Client: The target is a phage repressor protein from Halococcus, possibly just one domain of it, and the binder is a 74-residue minibinder.

Target sequence: MDYPILQFLADLDGYWIKPASMCLNLPYGRQAVASHCATLAEHGLVERHTDVAAYRIVEKGRAYLQNELSVEDLRETSDENDKDEDEDGDESG

Starting binder: NEEEEILRLLRTLRRMIINIIRNLIPYLARRARPRSEEEEEELEEAEQDIRDAIEDAVDLARQIRRRIRRRLSQ

Structure prediction before any mutation:
């Protein structure tokens, strides 16, 4: 659930989106989406609007999302001894 | 950059509209039939969700339009 919500919010580049819109675009119920968004906000991955129940991704959430993709890419090579390091081949040029 | 961002937003807007329509069709079918009190409450919630999603899509479309206008004026 975290990844699909974060990716949808990342596609919107910081625009405010309500859980109702997210639940129509993702295979989750509105209440589950709203509850999960509140949790993501507690972890600092998204920001909640003060006036309406709307959310947007923040930089920490973007970094978390990219790190999760890197972990999946490195899953084959992490068999050796991965310490959740950012080994996303930064010099492979 | 600005062009890639606009294209990403447009693709997202398209997805939002498609899913609004996917939810609107069954909502209208349910609304056209006799319903119990519980079904009326469920229908009111579905209507509100659809209205909220439409508002989000309209706001996104306005934002995209503003970005396009700014780019064309440069």
């Amino acid at each position: 659930m975290d990844y699909p919500i974060l990716q949808f919010l990342a596609d919107l580049d910081g625009y405010w989106i309500k859980p109702a819109s997210m639940c129509l675009n993702l295979p989750y119920g509105r209440q589950a989406v709203a509850s999960h968004c509140a949790t993501l906000a507690e972890h600092g991955l998204v920001e909640r609007h003060t006036d309406v129940a709307a959310y947007r991704i923040v930089e920490k959430g973007r970094a978390y999302l990219q790190n999760e993709l890197s972990v999946e890419d490195l899953r084959e090579t992490s068999d050796e001894n991965d310490k959740d390091e950012d080994e996303d081949g930064d010099e492979s040029g | 950059n600005e062009e890639e961002e606009i294209l990403r937003l447009l693709r997202t807007l398209r997805r939002m509209i498609i899913n609004i329509i996917r939810n609107l069709i069954p909502y209208l079918a349910r609304r056209a039939r006799p319903r119990s009190e519980e079904e009326e409450e469920e229908l009111e919630e579905a209507e509100q969700d659809i209205r909220d999603a439409i508002e989000d899509a309209v706001d996104l479309a306005r934002q995209i339009r503003r970005r396009i206008r700014r780019r064309l004026s440069q």

Where do they meet?

Consultant: Two binder helices lie across a site that combines the target's hydrophobic F8, L12, I17, A20 and L24 with polar and charged residues, including D11, S21, N25, K18 and R30. Every structure and binding outcome here is computed, not measured.

Client: What does N23→H + D52→E do to the starting design?

Consultant: It is predicted to improve binding and becomes the best design so far. H23 rests against target L24, as the asparagine did. The longer E52 keeps its contact with target K18 and also reaches A20, while binder M16 and A53 pick up target I17 and L24. Broader packing may explain the gain, but neither change can be credited alone.

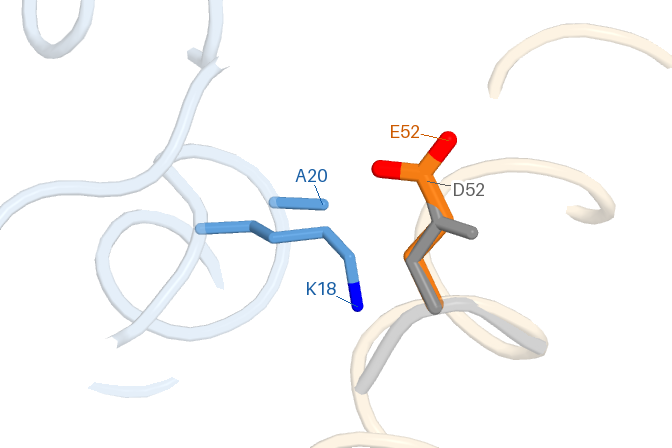
D52→E beside target K18 and A20, with the old side chain gray, the new one orange and target residues blue. In every panel, a dashed line is a polar contact in that particular model; the description keeps to bonds found in a majority of the models.

Client: What about D49→N on top of that?

Consultant: Predicted affinity increases, so N49 stays. The aspartate packed against target A20 and R30 and formed a salt bridge with R30. The neutral amide keeps A20 and hydrogen-bonds to R30, while binder E52 takes up the salt bridge. One nearby acid may be enough for that arginine.

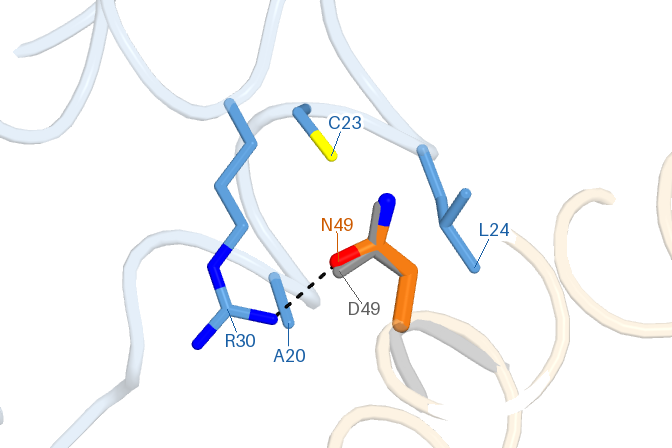
D49→N with target A20, C23, L24 and R30.

Client: And E3→A + P26→R + S73→A?

Consultant: The combination is predicted to be advantageous and is carried forward. None of these positions has a lasting target contact before or after. Elsewhere, binder N49 gains target C23 and E52 loses its packing against K18. Replacing proline could help the helix, but the contacts don't explain the result.

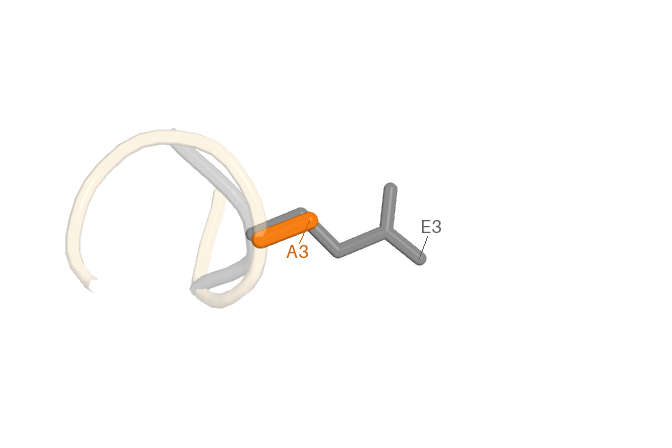
E3→A, with no target residue near enough to draw.

Client: How does R71→F fare?

Consultant: It is predicted to be tolerated, without a gain, so R71 remains. Neither side chain engages the target from this far end of the second helix.

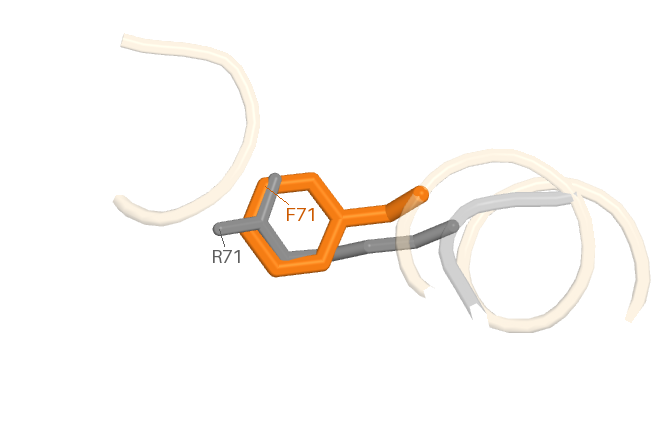
R71→F, with no target residue close enough to show.

Client: What happens with E5→I?

Consultant: This change is predicted to stabilize the complex and joins the best design so far. The glutamate, early in the first helix, sat near target D13, placing like charges together. Isoleucine packs against D13 instead, so the gain plausibly comes from trading repulsion for contact.

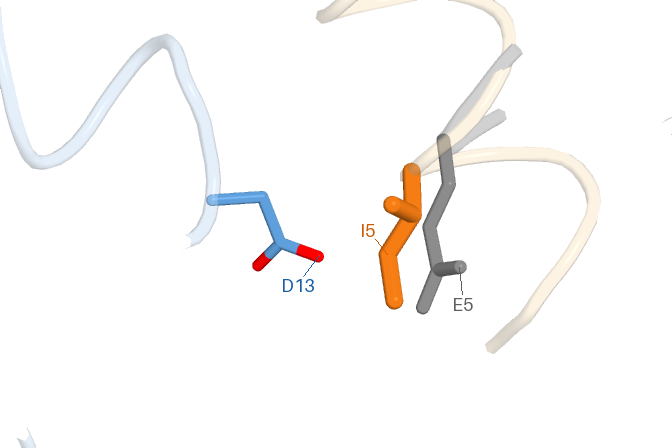
E5→I next to target D13.

Client: What about A53→V + E55→D + L60→K?

Consultant: Predicted affinity decreases sharply, and the changes are discarded. Along the second helix, A53 lay against target L24, E55 paired with K18, and L60 packed against L12 and Y15. The variant has no reliable predicted placement, so its contacts are unknown. Valine could crowd the interface, aspartate could fall short, or lysine could put charge on a hydrophobic patch.

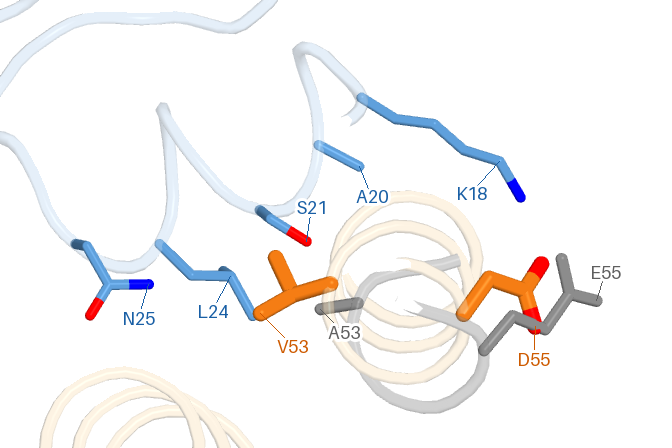
A53→V and E55→D laid onto the earlier design's pose, with target K18, A20, S21, L24 and N25.

Client: And N49→S?

Consultant: It is predicted to impair binding, so N49 is kept. Serine still hydrogen-bonds to target R30 but gives up asparagine's packing against A20 and C23, and binder L9 loses target Y15. The hydrogen bond alone seems insufficient, with the reach of the side chain also mattering.

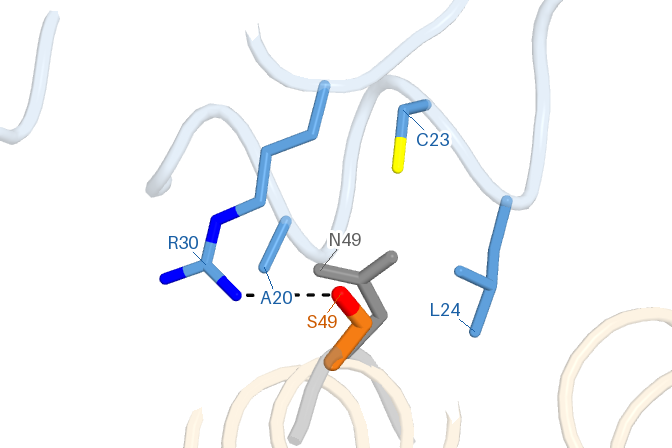
N49→S with target A20, C23, L24 and R30.

Client: What comes of N19→Q + D56→W + Q63→L?

Consultant: The set is predicted to be severely damaging and is dropped. N19 packed against target L24 and N25 and hydrogen-bonded to N25, while Q63 touched Y15. D56 nestled against target I17, K18 and S21, hydrogen-bonding to the K18 backbone and to S21. No dependable binding arrangement emerges for the variant. Bulky tryptophan cannot accept those bonds as a carboxylate does, making it a suspect, though the other changes may contribute.

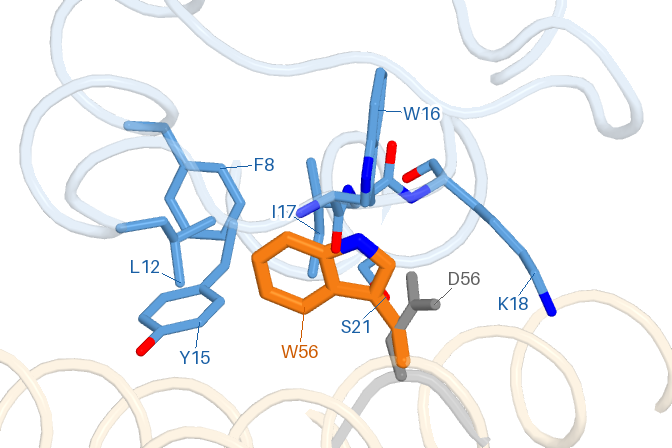
D56→W laid onto the earlier design's pose, with target F8, L12, Y15, W16, I17, K18 and S21.

Client: How about E52→H + D56→G?

Consultant: The pair is predicted to destabilize the complex greatly, and neither is kept. H52 retains target A20 and gains a backbone-mediated hydrogen bond with S21, but loses K18 and the R30 salt bridge. G56 only grazes S21, with the aspartate's hydrogen bonds gone. Binder E55 also loses its salt bridge to K18, among other shifts. Dismantling this polar network probably explains the drop.

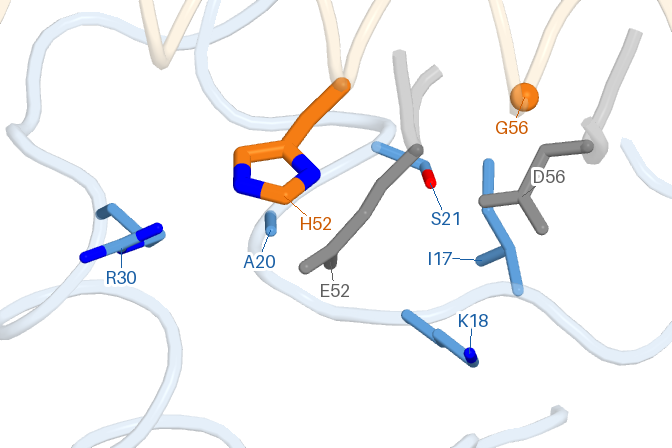
E52→H and D56→G with target I17, K18, A20, S21 and R30.

Client: And A53→K + D56→E?

Consultant: These are predicted to impair binding heavily, so the best design so far stands. The variant cannot be placed on the target with confidence. Lysine may be too large for alanine's spot against target L24, and glutamate, though still acidic, may overshoot aspartate's hydrogen-bond partners, S21 and the K18 backbone. Either could be responsible.

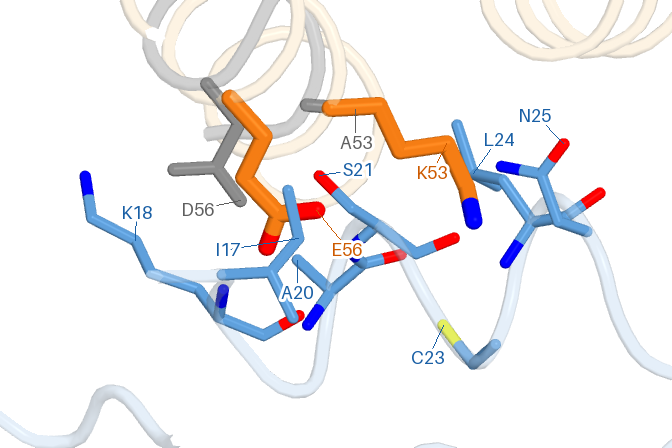
A53→K and D56→E laid onto the earlier design's pose, with target I17, K18, A20, S21, C23, L24 and N25.

Client: What does I20→K do alone?

Consultant: Predicted affinity decreases steeply, and I20 stays. The isoleucine only brushes target L24, and lysine makes no lasting contact. Binder M16 and H23 even gain contacts with target N25 and the L24 backbone, so the contacts explain little. Isoleucine may support the binder's own hydrophobic packing, where a charge would be costly.

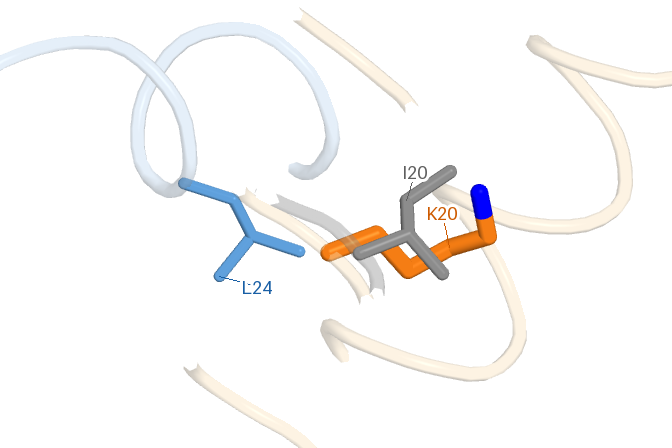
I20→K near target L24.

Client: What about T12→I?

Consultant: It is predicted to be tolerated, with no real benefit, and is not adopted. Threonine, in the first helix, rests on target L12. Isoleucine keeps that contact and adds D11, but binder M16 loses target F8, which may offset it.

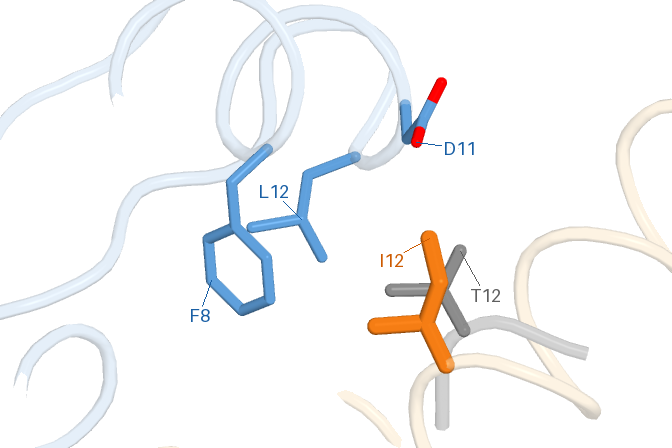
T12→I with target F8, D11 and L12.

Client: And Q48→F + E52→R?

Consultant: Predicted affinity is essentially unchanged, so neither is carried forward. Q48 hardly reached target R30, whereas F48 packs against both A20 and R30. R52 keeps glutamate's contacts with target K18 and A20 but loses the R30 salt bridge. Binder E55 also loses its pairing with K18, while R15 gains target F8. New packing may compensate for the lost charge pairs.

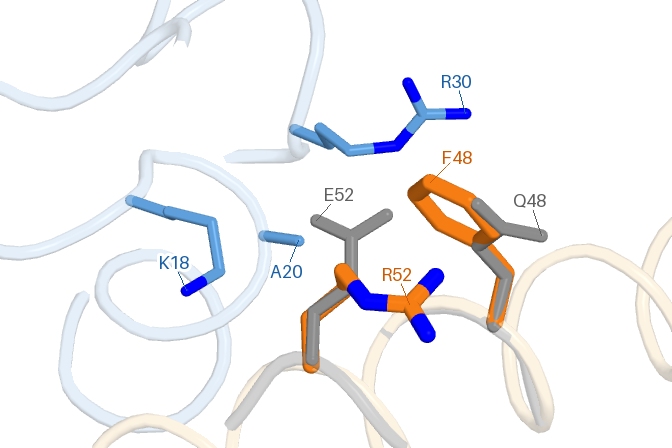
Q48→F and E52→R with target K18, A20 and R30.

Client: How does T12→N compare?

Consultant: This change is predicted to be neutral, and T12 remains. Asparagine still touches target L12. Binder R8 gains a salt bridge to target D13 and M16 moves from F8 to L12, while I5 loses D13 and L60 loses L12. Position 12 appears to accept modestly sized side chains, polar or hydrophobic.

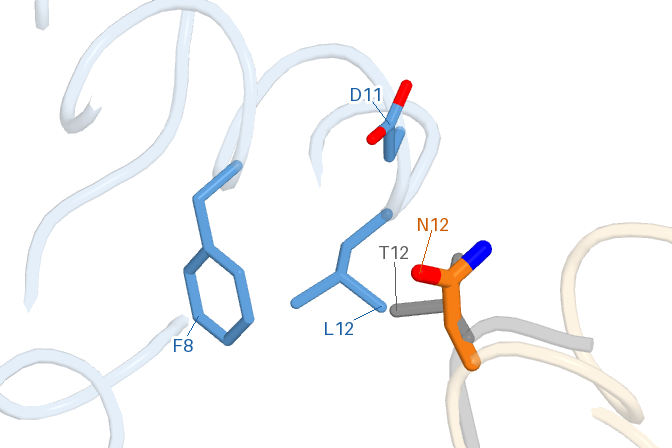
T12→N with target F8, D11 and L12.

Client: What about E41→R + D59→E?

Consultant: Together they are predicted to improve binding, giving a new best design so far. Neither second-helix position holds a target contact before or after, so the cause is unclear. Making the binder less negative could suit this acidic target, and glutamate favors helices more than aspartate does, but both ideas are conjecture.

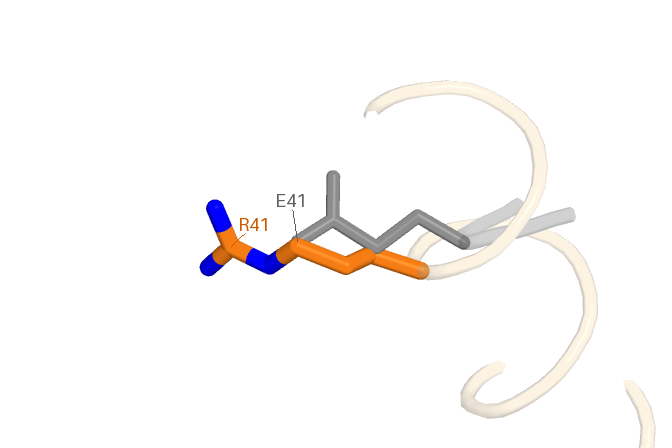
E41→R, with no target residue within drawing range.

Client: And L60→F?

Consultant: It is predicted to destabilize the complex, so L60 is retained. Phenylalanine meets the same target residues as leucine, L12 and Y15. Binder A53, D56 and E59 gain contacts, but I5 loses target D13, L9 loses Y15, and R67 loses its hydrogen bond to Y15. The larger ring seems to disturb the fit around that tyrosine.

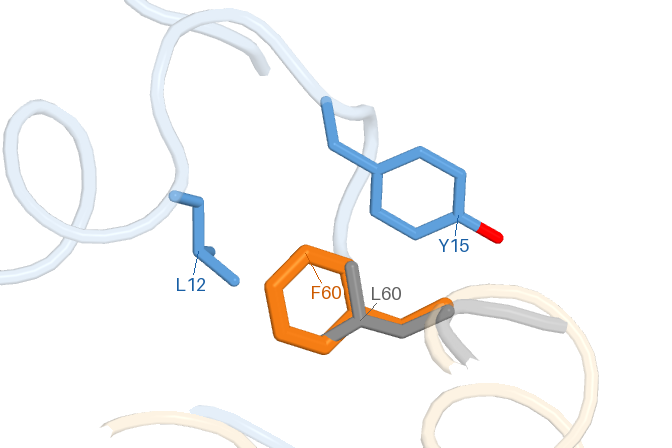
L60→F against target L12 and Y15.

Client: Which design is best overall?

Consultant: The one carrying E3→A + E5→I + N23→H + P26→R + E41→R + D49→N + D52→E + D59→E + S73→A. It is predicted to bind far better than the starting design, with a confidently modelled interface.

Final binder: NEAEIILRLLRTLRRMIINIIRHLIRYLARRARPRSEEEERELEEAEQNIREAIEDAVELARQIRRRIRRRLAQ

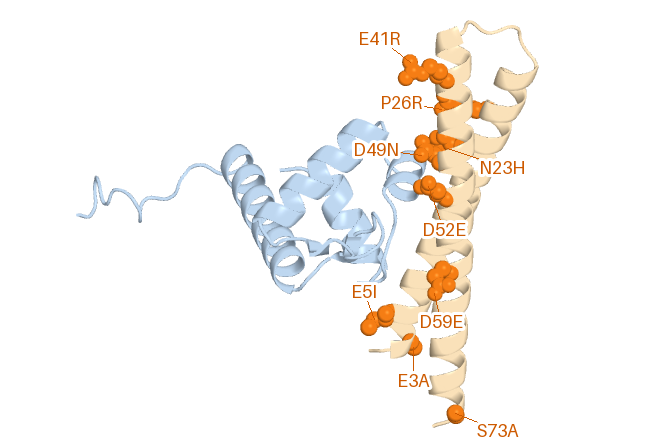
The whole final complex, with the target pale blue, the binder pale orange and side chains differing from the start as orange spheres.

Client: So what does this target want from a binder?

Consultant: The predictions favor hydrophobic packing beside a closely fitted polar network. Binder L9 and L60 cover target L12 and Y15, with leucine preferred to phenylalanine at 60, and M16 covers F8. N19 and H23 lie against target L24, with N19 hydrogen-bonding to N25. Near target D13, isoleucine is preferred to an acid at position 5, while R67 pairs with D13 and hydrogen-bonds to Y15.

In the polar network, binder D56 bonds to target S21 and the K18 backbone, and E55 pairs with K18. Every design replacing D56 has much lower predicted affinity, although each includes other changes. At target R30, the predictions favor asparagine at 49, which both packs and hydrogen-bonds, alongside E52, whose charge can be given up when F48 is present.

Positions 12 and 71 look permissive. The predictions argue against lysine in place of I20 and serine at 49 and, less certainly because those changes come in groups, against enlarging A53, putting charge at 60 or replacing the short acid at 56.